Nanobody replacements against an MmoB/DmpM family protein

The target, an MmoB/DmpM family protein from Actinomycetota: MSESTEDRFKSDRTSSNRAGVTLMNNQVGHVVAQVMREKGEVTVEELPSMIRLDGDGEIHFNYEEIADALGWADFGNDDFEEIMSTHYGRMVVLDEEVILFANPEDAAEYIGFDLEEVK

The starting nanobody, numbered sequentially rather than by an antibody scheme: EVQLVESGGGLVQPGGSLTLSCAASGFAVEELVNAWYRQAPGKKRELVAGIRSESNIRYADSVKGRFTISRDNAKNSVYLQMNSLRAEDTAVYYCAAARFYNGSGPIIRIYWGQGTLVTVSS

A model of the two together, with the target as the first chain:
């Protein structure tokens, strides 16, 4: 692994209060994009090979909502990882959702705000 | 599959001590950031102590000097030594582990244990 954990935490802060993901341009990616657009949490840009989702502050990808929209029994971490290629912002992966934070300090509840301090 | 199992909770008198243990499986504890959280009735879950490495340990102000987080890589376990316990320390204590990885950007996966109840009765 390249960067130390402490260096990554120190450098994760975005300057624009923006966060986002790039999804595969396939059926699952389109459904996720539609779910997130309808929630009003992101803007969606469809490109020939990818889908860009961008939003402010916090973006919540709720697995139950996505599964319902897909008509699947469940949707989980492996399914999300399969369709996401890149992201910017601090991504926190939980059992029932993924949360993307523009500001690492807002993720403190899940990783401890002391993880932002440089030793 | 990552699993965390807490133990060591119980009933203790004010001023007493308890040691909480968290047995981890599915990963080596030194590969992750480990933490203890607690949640008292009617309150949100709060960080108690975290360990990123032996040289990077943090405590909530309310427990500094009384609680000590440690881990034993050979036993793949994380501990919370709680001394000088007070009524306000009464809570369900959760072991947590955060996996950091760097794919297309920083990703944190958080795993939680089921919790162990600590009751400090005056």
């Amino acid at each position: 692994m390249s960067e130390s954990t402490e260096d990554r935490f120190k450098s994760d802060r975005t300057s624009s209060n923006r966060a986002g993901v790039t999804l595969m341009n396939n059926q699952v990616g389109h459904v996720v994009a539609q779910v997130m657009r309808e929630k009003g949490e992101v803007t969606v840009e469809e490109l020939p090979s990818m889908i860009r989702l961008d939003g402010d502050g916090e973006i919540h990808f709720n697995y139950e909502e996505i599964a319902d929209a897909l008509g699947w029994a469940d949707f989980g971490n492996d399914d999300f990882e399969e369709i996401m290629s890149t992201h910017y912002g601090r991504m926190v992966v939980l059992d029932e959702e993924v949360i993307l934070f523009a500001n690492p300090e807002d993720a403190a509840e899940y990783i401890g705000f002391d993880l932002e301090e440089v030793k | 599959e990552v699993q965390l199992v807490e133990s060591g909770g119980g009933l203790v008198q004010p001023g007493g001590s308890l040691t909480l243990s968290c047995a981890a499986s599915g990963f080596a504890v030194e590969e992750l950031v480990n933490a203890w959280y607690r949640q008292a009735p009617g309150k949100k879950r709060e960080l108690v102590a975290g360990i990123r490495s032996e040289s990077n340990i943090r405590y909530a102000d309310s427990v500094k000097g009384r609680f000590t987080i440690s881990r034993d890589n050979a036993k793949n376990s994380v501990y919370l030594q709680m001394n000088s316990l007070r009524a306000e320390d009464t809570a369900v204590y959760y072991c947590a582990a955060a996996r950091f990885y760097n794919g297309s950007g920083p990703i944190i996966r958080i795993y939680w244990g089921q919790g162990t109840l600590v009751t400090v009765s005056s």

All structures and binding outcomes here are computed predictions, not laboratory measurements.

1. Binder Arg52 lies against target Leu115 and hydrogen-bonds to its backbone, while the Pro106 backbone bonds to target His87 and Met91. Do p.Arg52Met and p.Pro106Asn reduce affinity? No, predicted affinity seems steady, and the starting design remains the running best. In a shifted pose, Met52 meets target Phe9 and Phe113, and Asn106 keeps only the Met91 bond. New nonpolar contacts may offset the lost bonds.

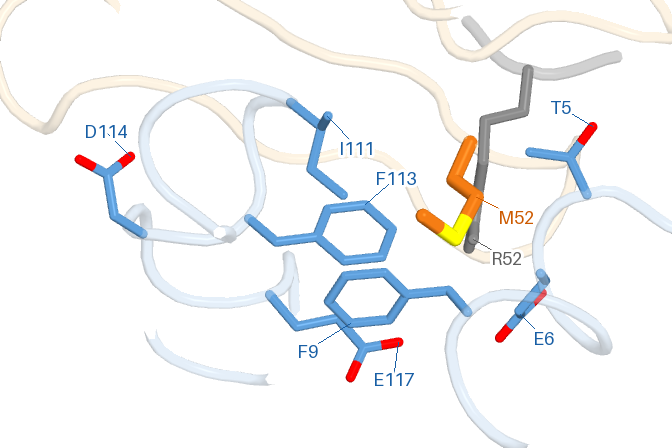
p.Arg52Met near target Phe9 and Phe113, with the old side chain gray, the new orange and the target's residues blue. In every panel, a dashed line is a polar contact in that particular model; the text counts only contacts that most of the models share.

2. In the binder's CDR3 loop, Ala98 has no stable contact, Phe100 grazes target Ile111, and Ile108 touches target Arg90 and Ile111 while pairing backbones with Met91 and Val93. Might p.Ala98Leu, p.Phe100Tyr and p.Ile108Val weaken binding? No; far better binding is expected, and all three carry forward. Leu98 reaches target Phe113, Tyr100 meets target Leu115, and Val108 keeps the pairing while touching target Val92 and Ile111. Fuller hydrophobic coverage probably helps, though no replacement can be credited alone.

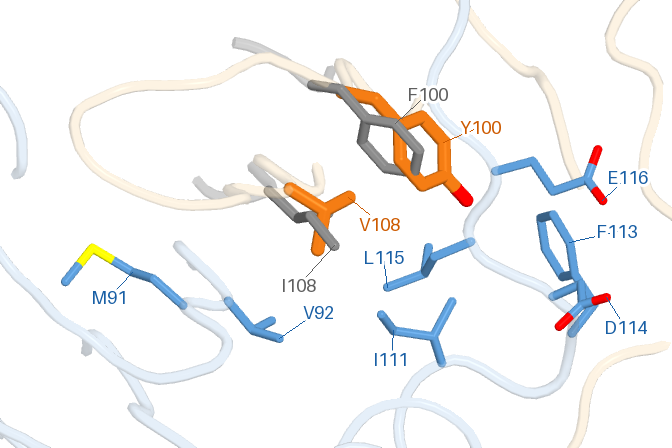
p.Ile108Val and p.Phe100Tyr near target Val92, Ile111 and Leu115.

3. Binder Arg52 now skims target Glu116 and Val118, Leu98 touches target Phe113, and Ile110 rests on target Val92 and Leu94, pairing with Val93. Where do p.Arg52Gly, p.Leu98Asp and p.Ile110Val land the design relative to the running best? Far below it in the prediction. No reliable pose emerges; one plausible cost is placing charged aspartate against a phenyl ring.

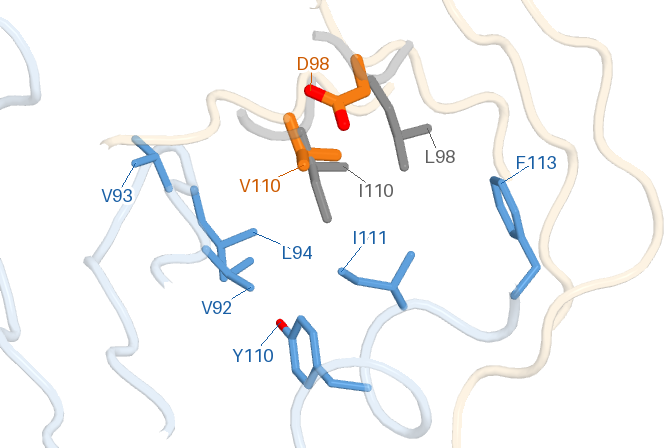
p.Ile110Val and p.Leu98Asp near target Val92, Leu94 and Phe113.

4. Binder Gly105 brushes target His87, and Ile107 lies against target His87 and Met91. Do p.Gly105Phe and p.Ile107Val reduce affinity? Yes, predicted affinity falls sharply. There is no dependable structure to explain why, but the loop may need glycine's small size or flexibility.

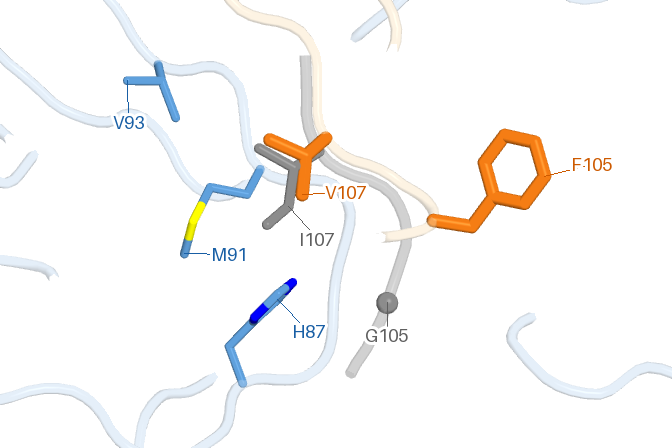
p.Ile107Val and p.Gly105Phe near target His87, Met91 and Val93.

5. Binder Leu98 covers target Phe113, Val108 pairs with the target strand at Met91 and Val93, and Arg109 forms a salt bridge with target Asp95. Might p.Leu98Asp, p.Val108Tyr and p.Arg109Glu make binding poorer? Yes, much poorer binding is expected. The binder cannot be placed with confidence. Glutamate could repel Asp95, tyrosine could crowd the strand, and aspartate is costly to bury.

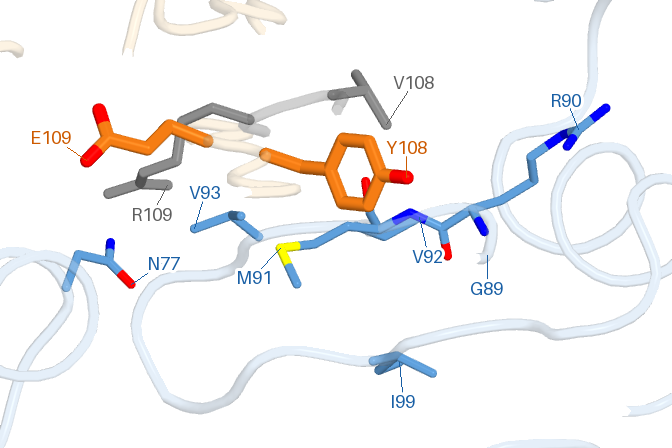
p.Val108Tyr and p.Arg109Glu near target Met91, Val92 and Val93.

6. Binder Tyr100 touches target Leu115, Ser104 touches target Thr86 and bonds to His87, and Ile107 covers target His87 and Met91. Where does the variant with p.Tyr100Arg, p.Ser104Leu and p.Ile107Val land? Far below the running best, by prediction. Its contacts are uncertain. Leucine may fit serine's small polar site badly, though the valine, shared with step 4, is also suspect.

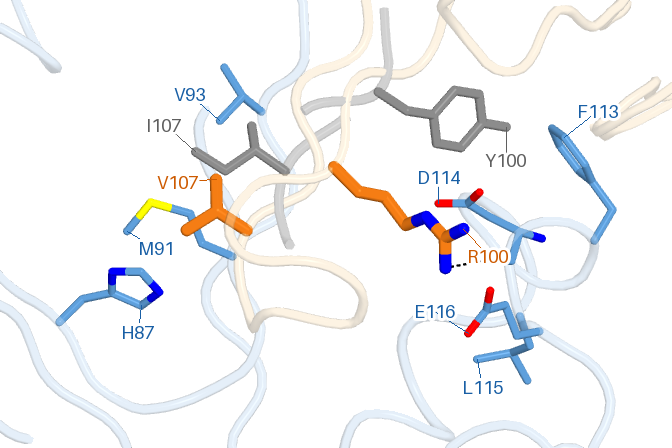
p.Tyr100Arg and p.Ile107Val near target His87, Met91 and Leu115.

7. Binder Arg52 only skims target Glu116 and Val118, while Ile107 rests on target His87 and Met91. Do p.Arg52Phe and p.Ile107Thr reduce affinity? No, predicted affinity increases, giving a new running best. Phe52 lies against target Phe113, and Thr107 retains the Met91 contact. Bringing two aromatic rings together may supply the gain, but neither replacement is tested alone.

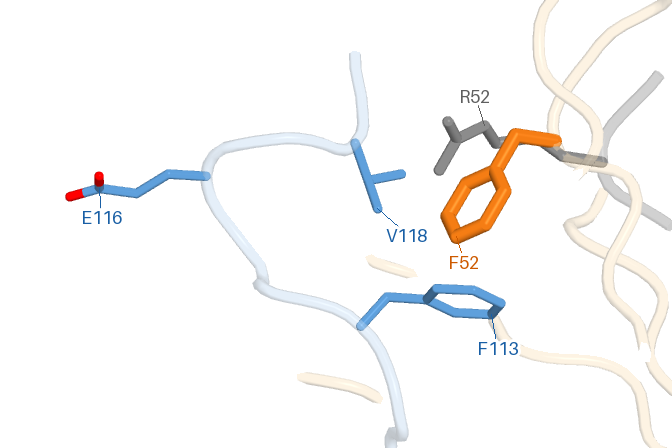
p.Arg52Phe near target Phe113, Glu116 and Val118.

8. Might p.Gly105Ile, at the binder glycine that brushes target His87, weaken binding? Yes, poorer binding is expected. The pose moves, and Ile105 merely grazes target His87 through Arg90. The branched side chain seems to constrain the loop while burying little, consistent with step 4.

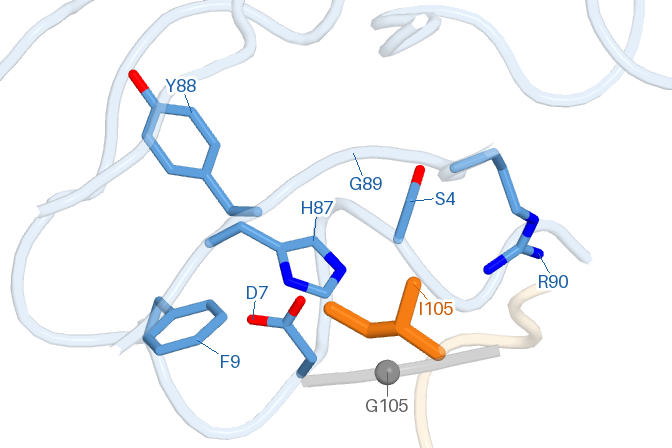
p.Gly105Ile near target His87, Tyr88, Gly89 and Arg90.

9. The backbone of binder Pro106 hydrogen-bonds to target His87. Where does p.Pro106Thr land relative to the running best? On par in the prediction, so it is not kept. The binder shifts, and Thr106 pairs with the backbone of target Met91, as asparagine does in step 1. Proline's ring appears dispensable.

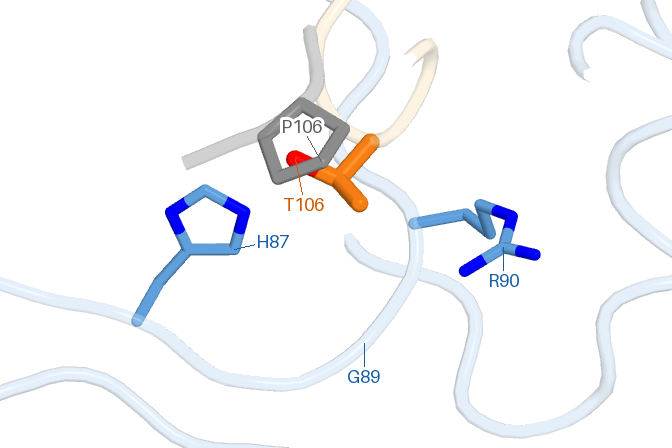
p.Pro106Thr near target His87, Gly89 and Arg90.

10. Does p.Tyr100Ala, removing the binder ring that rests on target Leu115, reduce affinity? No, computed affinity seems steady, and tyrosine stays. Ala100 touches target Arg8 and Phe9, while binder Val33 and Phe52 also reach Phe9. These contacts may compensate, or the ring may contribute little.

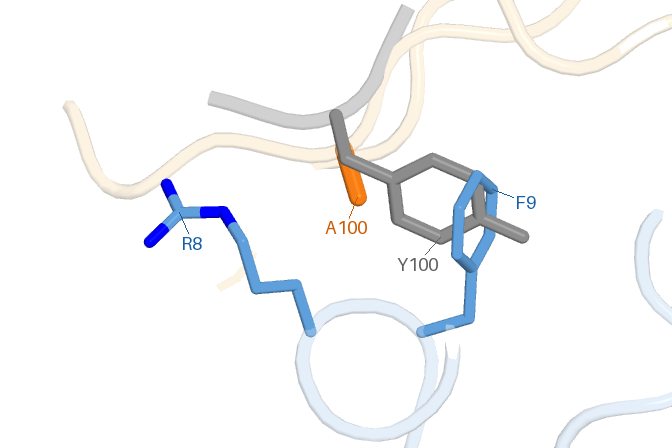
p.Tyr100Ala near target Arg8 and Phe9.

11. Might p.Thr107Trp, enlarging the binder residue that sits on target Met91, make binding poorer? Yes, far poorer binding is expected. Trp107 touches target His87, Met91 and Val93, but the pose changes and framework contacts with target Glu109, Tyr110 and Phe113 disappear. Step 9 loses those without penalty, so they do not explain the drop; the ring's bulk may strain the fit.

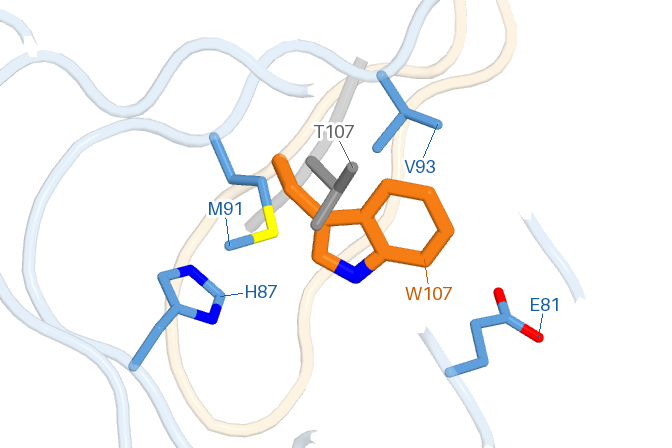
p.Thr107Trp near target His87, Met91 and Val93.

12. Binder Leu98 now only grazes target Tyr110 and Ile111, while Ser104 touches target Met84 and Thr86 and bonds to His87 through backbone and side chain. Where do p.Leu98Trp and p.Ser104Gln land the design? Far below the running best, as modelled. No trustworthy pose results; either larger side chain might overfill its site.

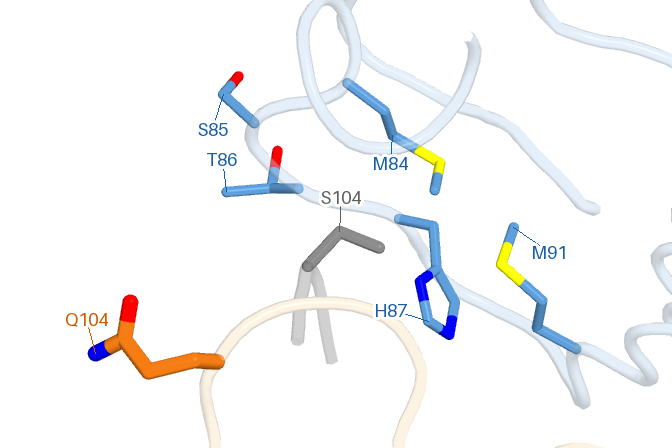
p.Ser104Gln near target Met84, Thr86 and His87.

13. Binder Ser104 and Pro106 both bond to target His87, and Ile110 touches target Val92 and Tyr110 while pairing with Val93. Do p.Ser104Gly, p.Pro106Arg and p.Ile110Val reduce affinity? Yes, predicted affinity drops steeply. The binder's placement is unresolved. Adding glycine while removing proline may loosen the loop, and arginine could repel nearby target Arg90.

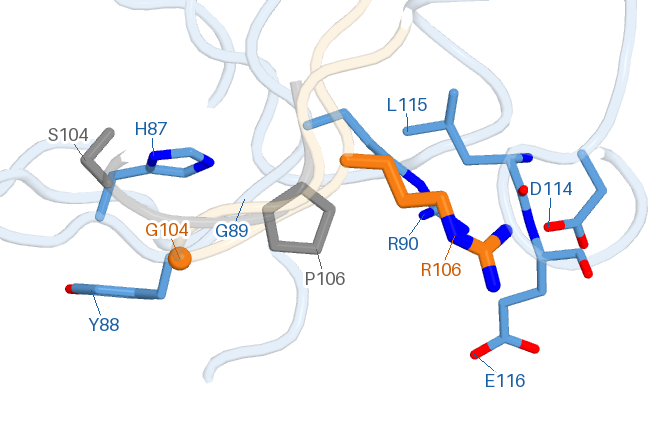
p.Ser104Gly and p.Pro106Arg near target His87, Gly89 and Arg90.

14. Binder Gly50 lightly touches target Phe113, and Arg109 lies along target Val93 and Leu94, bridging to Asp95. Might p.Gly50Glu and p.Arg109Asp weaken binding? Yes, much weaker binding is expected. No convincing complex forms. As in step 5, an acid replacing arginine probably repels Asp95, although glutamate beside Phe113 could also be responsible.

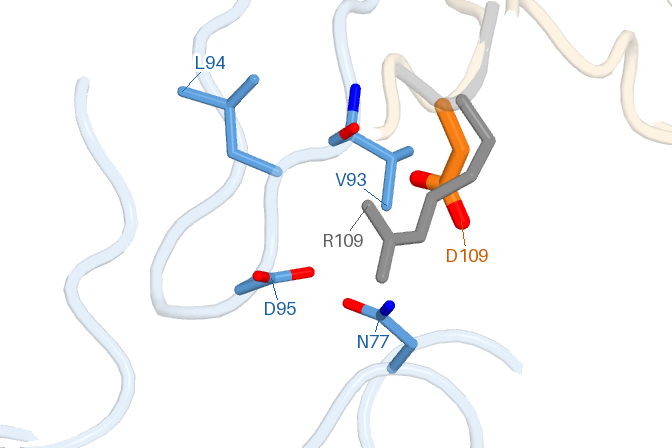
p.Arg109Asp near target Val93, Leu94 and Asp95.

15. Binder Val33, in CDR1, has no lasting target contact. Where does p.Val33Ile land relative to the running best? Above it in the prediction, and it carries forward. Ile33 only brushes target Phe113, but binder Leu98 regains that ring, Lys44 forms a salt bridge with target Glu109, and Pro106 meets target Arg90. The extra carbon probably acts indirectly, adjusting the surrounding fit.

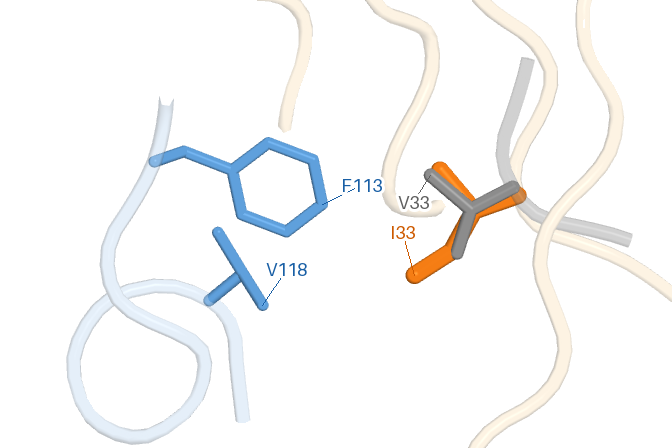
p.Val33Ile near target Phe113 and Val118.

16. Binder Ser104 bonds to target His87, Val108 touches target Ile111 and Leu115, and Ile110 touches target Val92 and Leu94. Do p.Ser104Tyr, p.Val108Leu and p.Ile110Leu reduce affinity? Yes, computed affinity decreases greatly. The pose is too uncertain to read. Tyrosine may be too large, and leucine favors strand geometry less than beta-branched valine and isoleucine do.

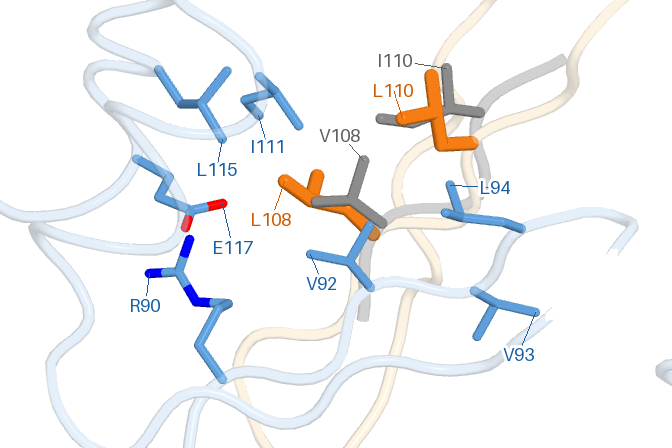
p.Val108Leu and p.Ile110Leu near target Val92, Leu94 and Ile111.

17. Binder Glu54 has no stable contact, Ser104 engages target Thr86 and His87, and Ile110 covers target Val92 and Leu94. Might p.Glu54Asp, p.Ser104Gly and p.Ile110Val make binding poorer? No; similar binding is expected, and the running best stands. In a shifted pose, Asp54 stays free, Gly104 pairs with target His87, and Val110 pairs with target Val93 and touches Leu94. Preserved backbone bonds may suffice. This casts suspicion on p.Pro106Arg in step 13, though the backgrounds differ.

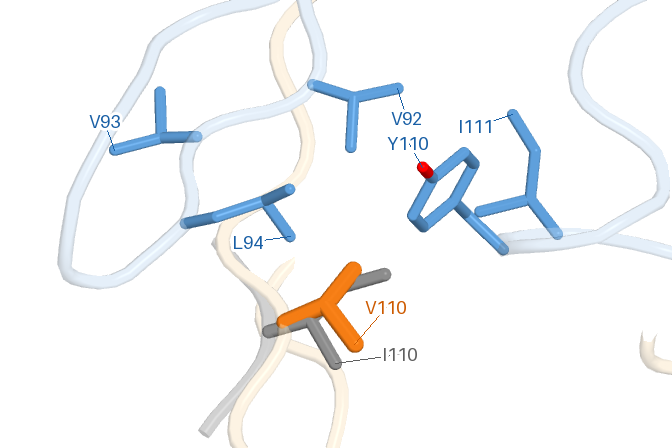
p.Ile110Val near target Val92, Val93 and Leu94.

The overall best design combines p.Val33Ile, p.Arg52Phe, p.Ala98Leu, p.Phe100Tyr, p.Ile107Thr and p.Ile108Val. Its interface is modelled with confidence, and it is predicted to bind far better than the start.

Its sequence: EVQLVESGGGLVQPGGSLTLSCAASGFAVEELINAWYRQAPGKKRELVAGIFSESNIRYADSVKGRFTISRDNAKNSVYLQMNSLRAEDTAVYYCAALRYYNGSGPTVRIYWGQGTLVTVSS

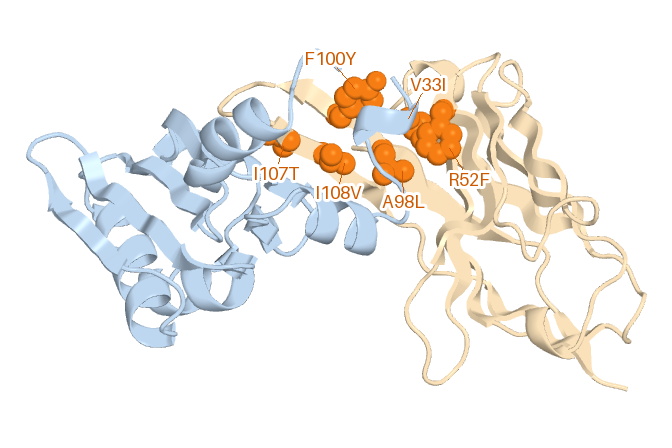
The final complex, with the target pale blue, the binder pale orange and side chains that differ from the start as orange spheres.

What does this target want from a binder? The predictions favor a CDR3 whose backbone, at positions 104, 106, 108 and 110, pairs with target His87, Met91 and Val93. On the binder, that goes with serine or glycine at 104, glycine at 105, a modest side chain at 107, beta-branched hydrophobic residues at 108 and 110, and Arg109 facing target Asp95. They also favor binder Leu47, Phe52 and Leu98 around target Phe113, with Ile33 nearby and Lys44 opposite target Glu109. Binder positions 100 and 106 allow some variation.

The clearest things to avoid are bulk at binder position 105 and tryptophan at 107. Acids at 50, 98 or 109, arginine at 106, tryptophan at 98, large residues at 104, and tyrosine or leucine at 108 also look unfavorable, though each is seen only alongside other replacements.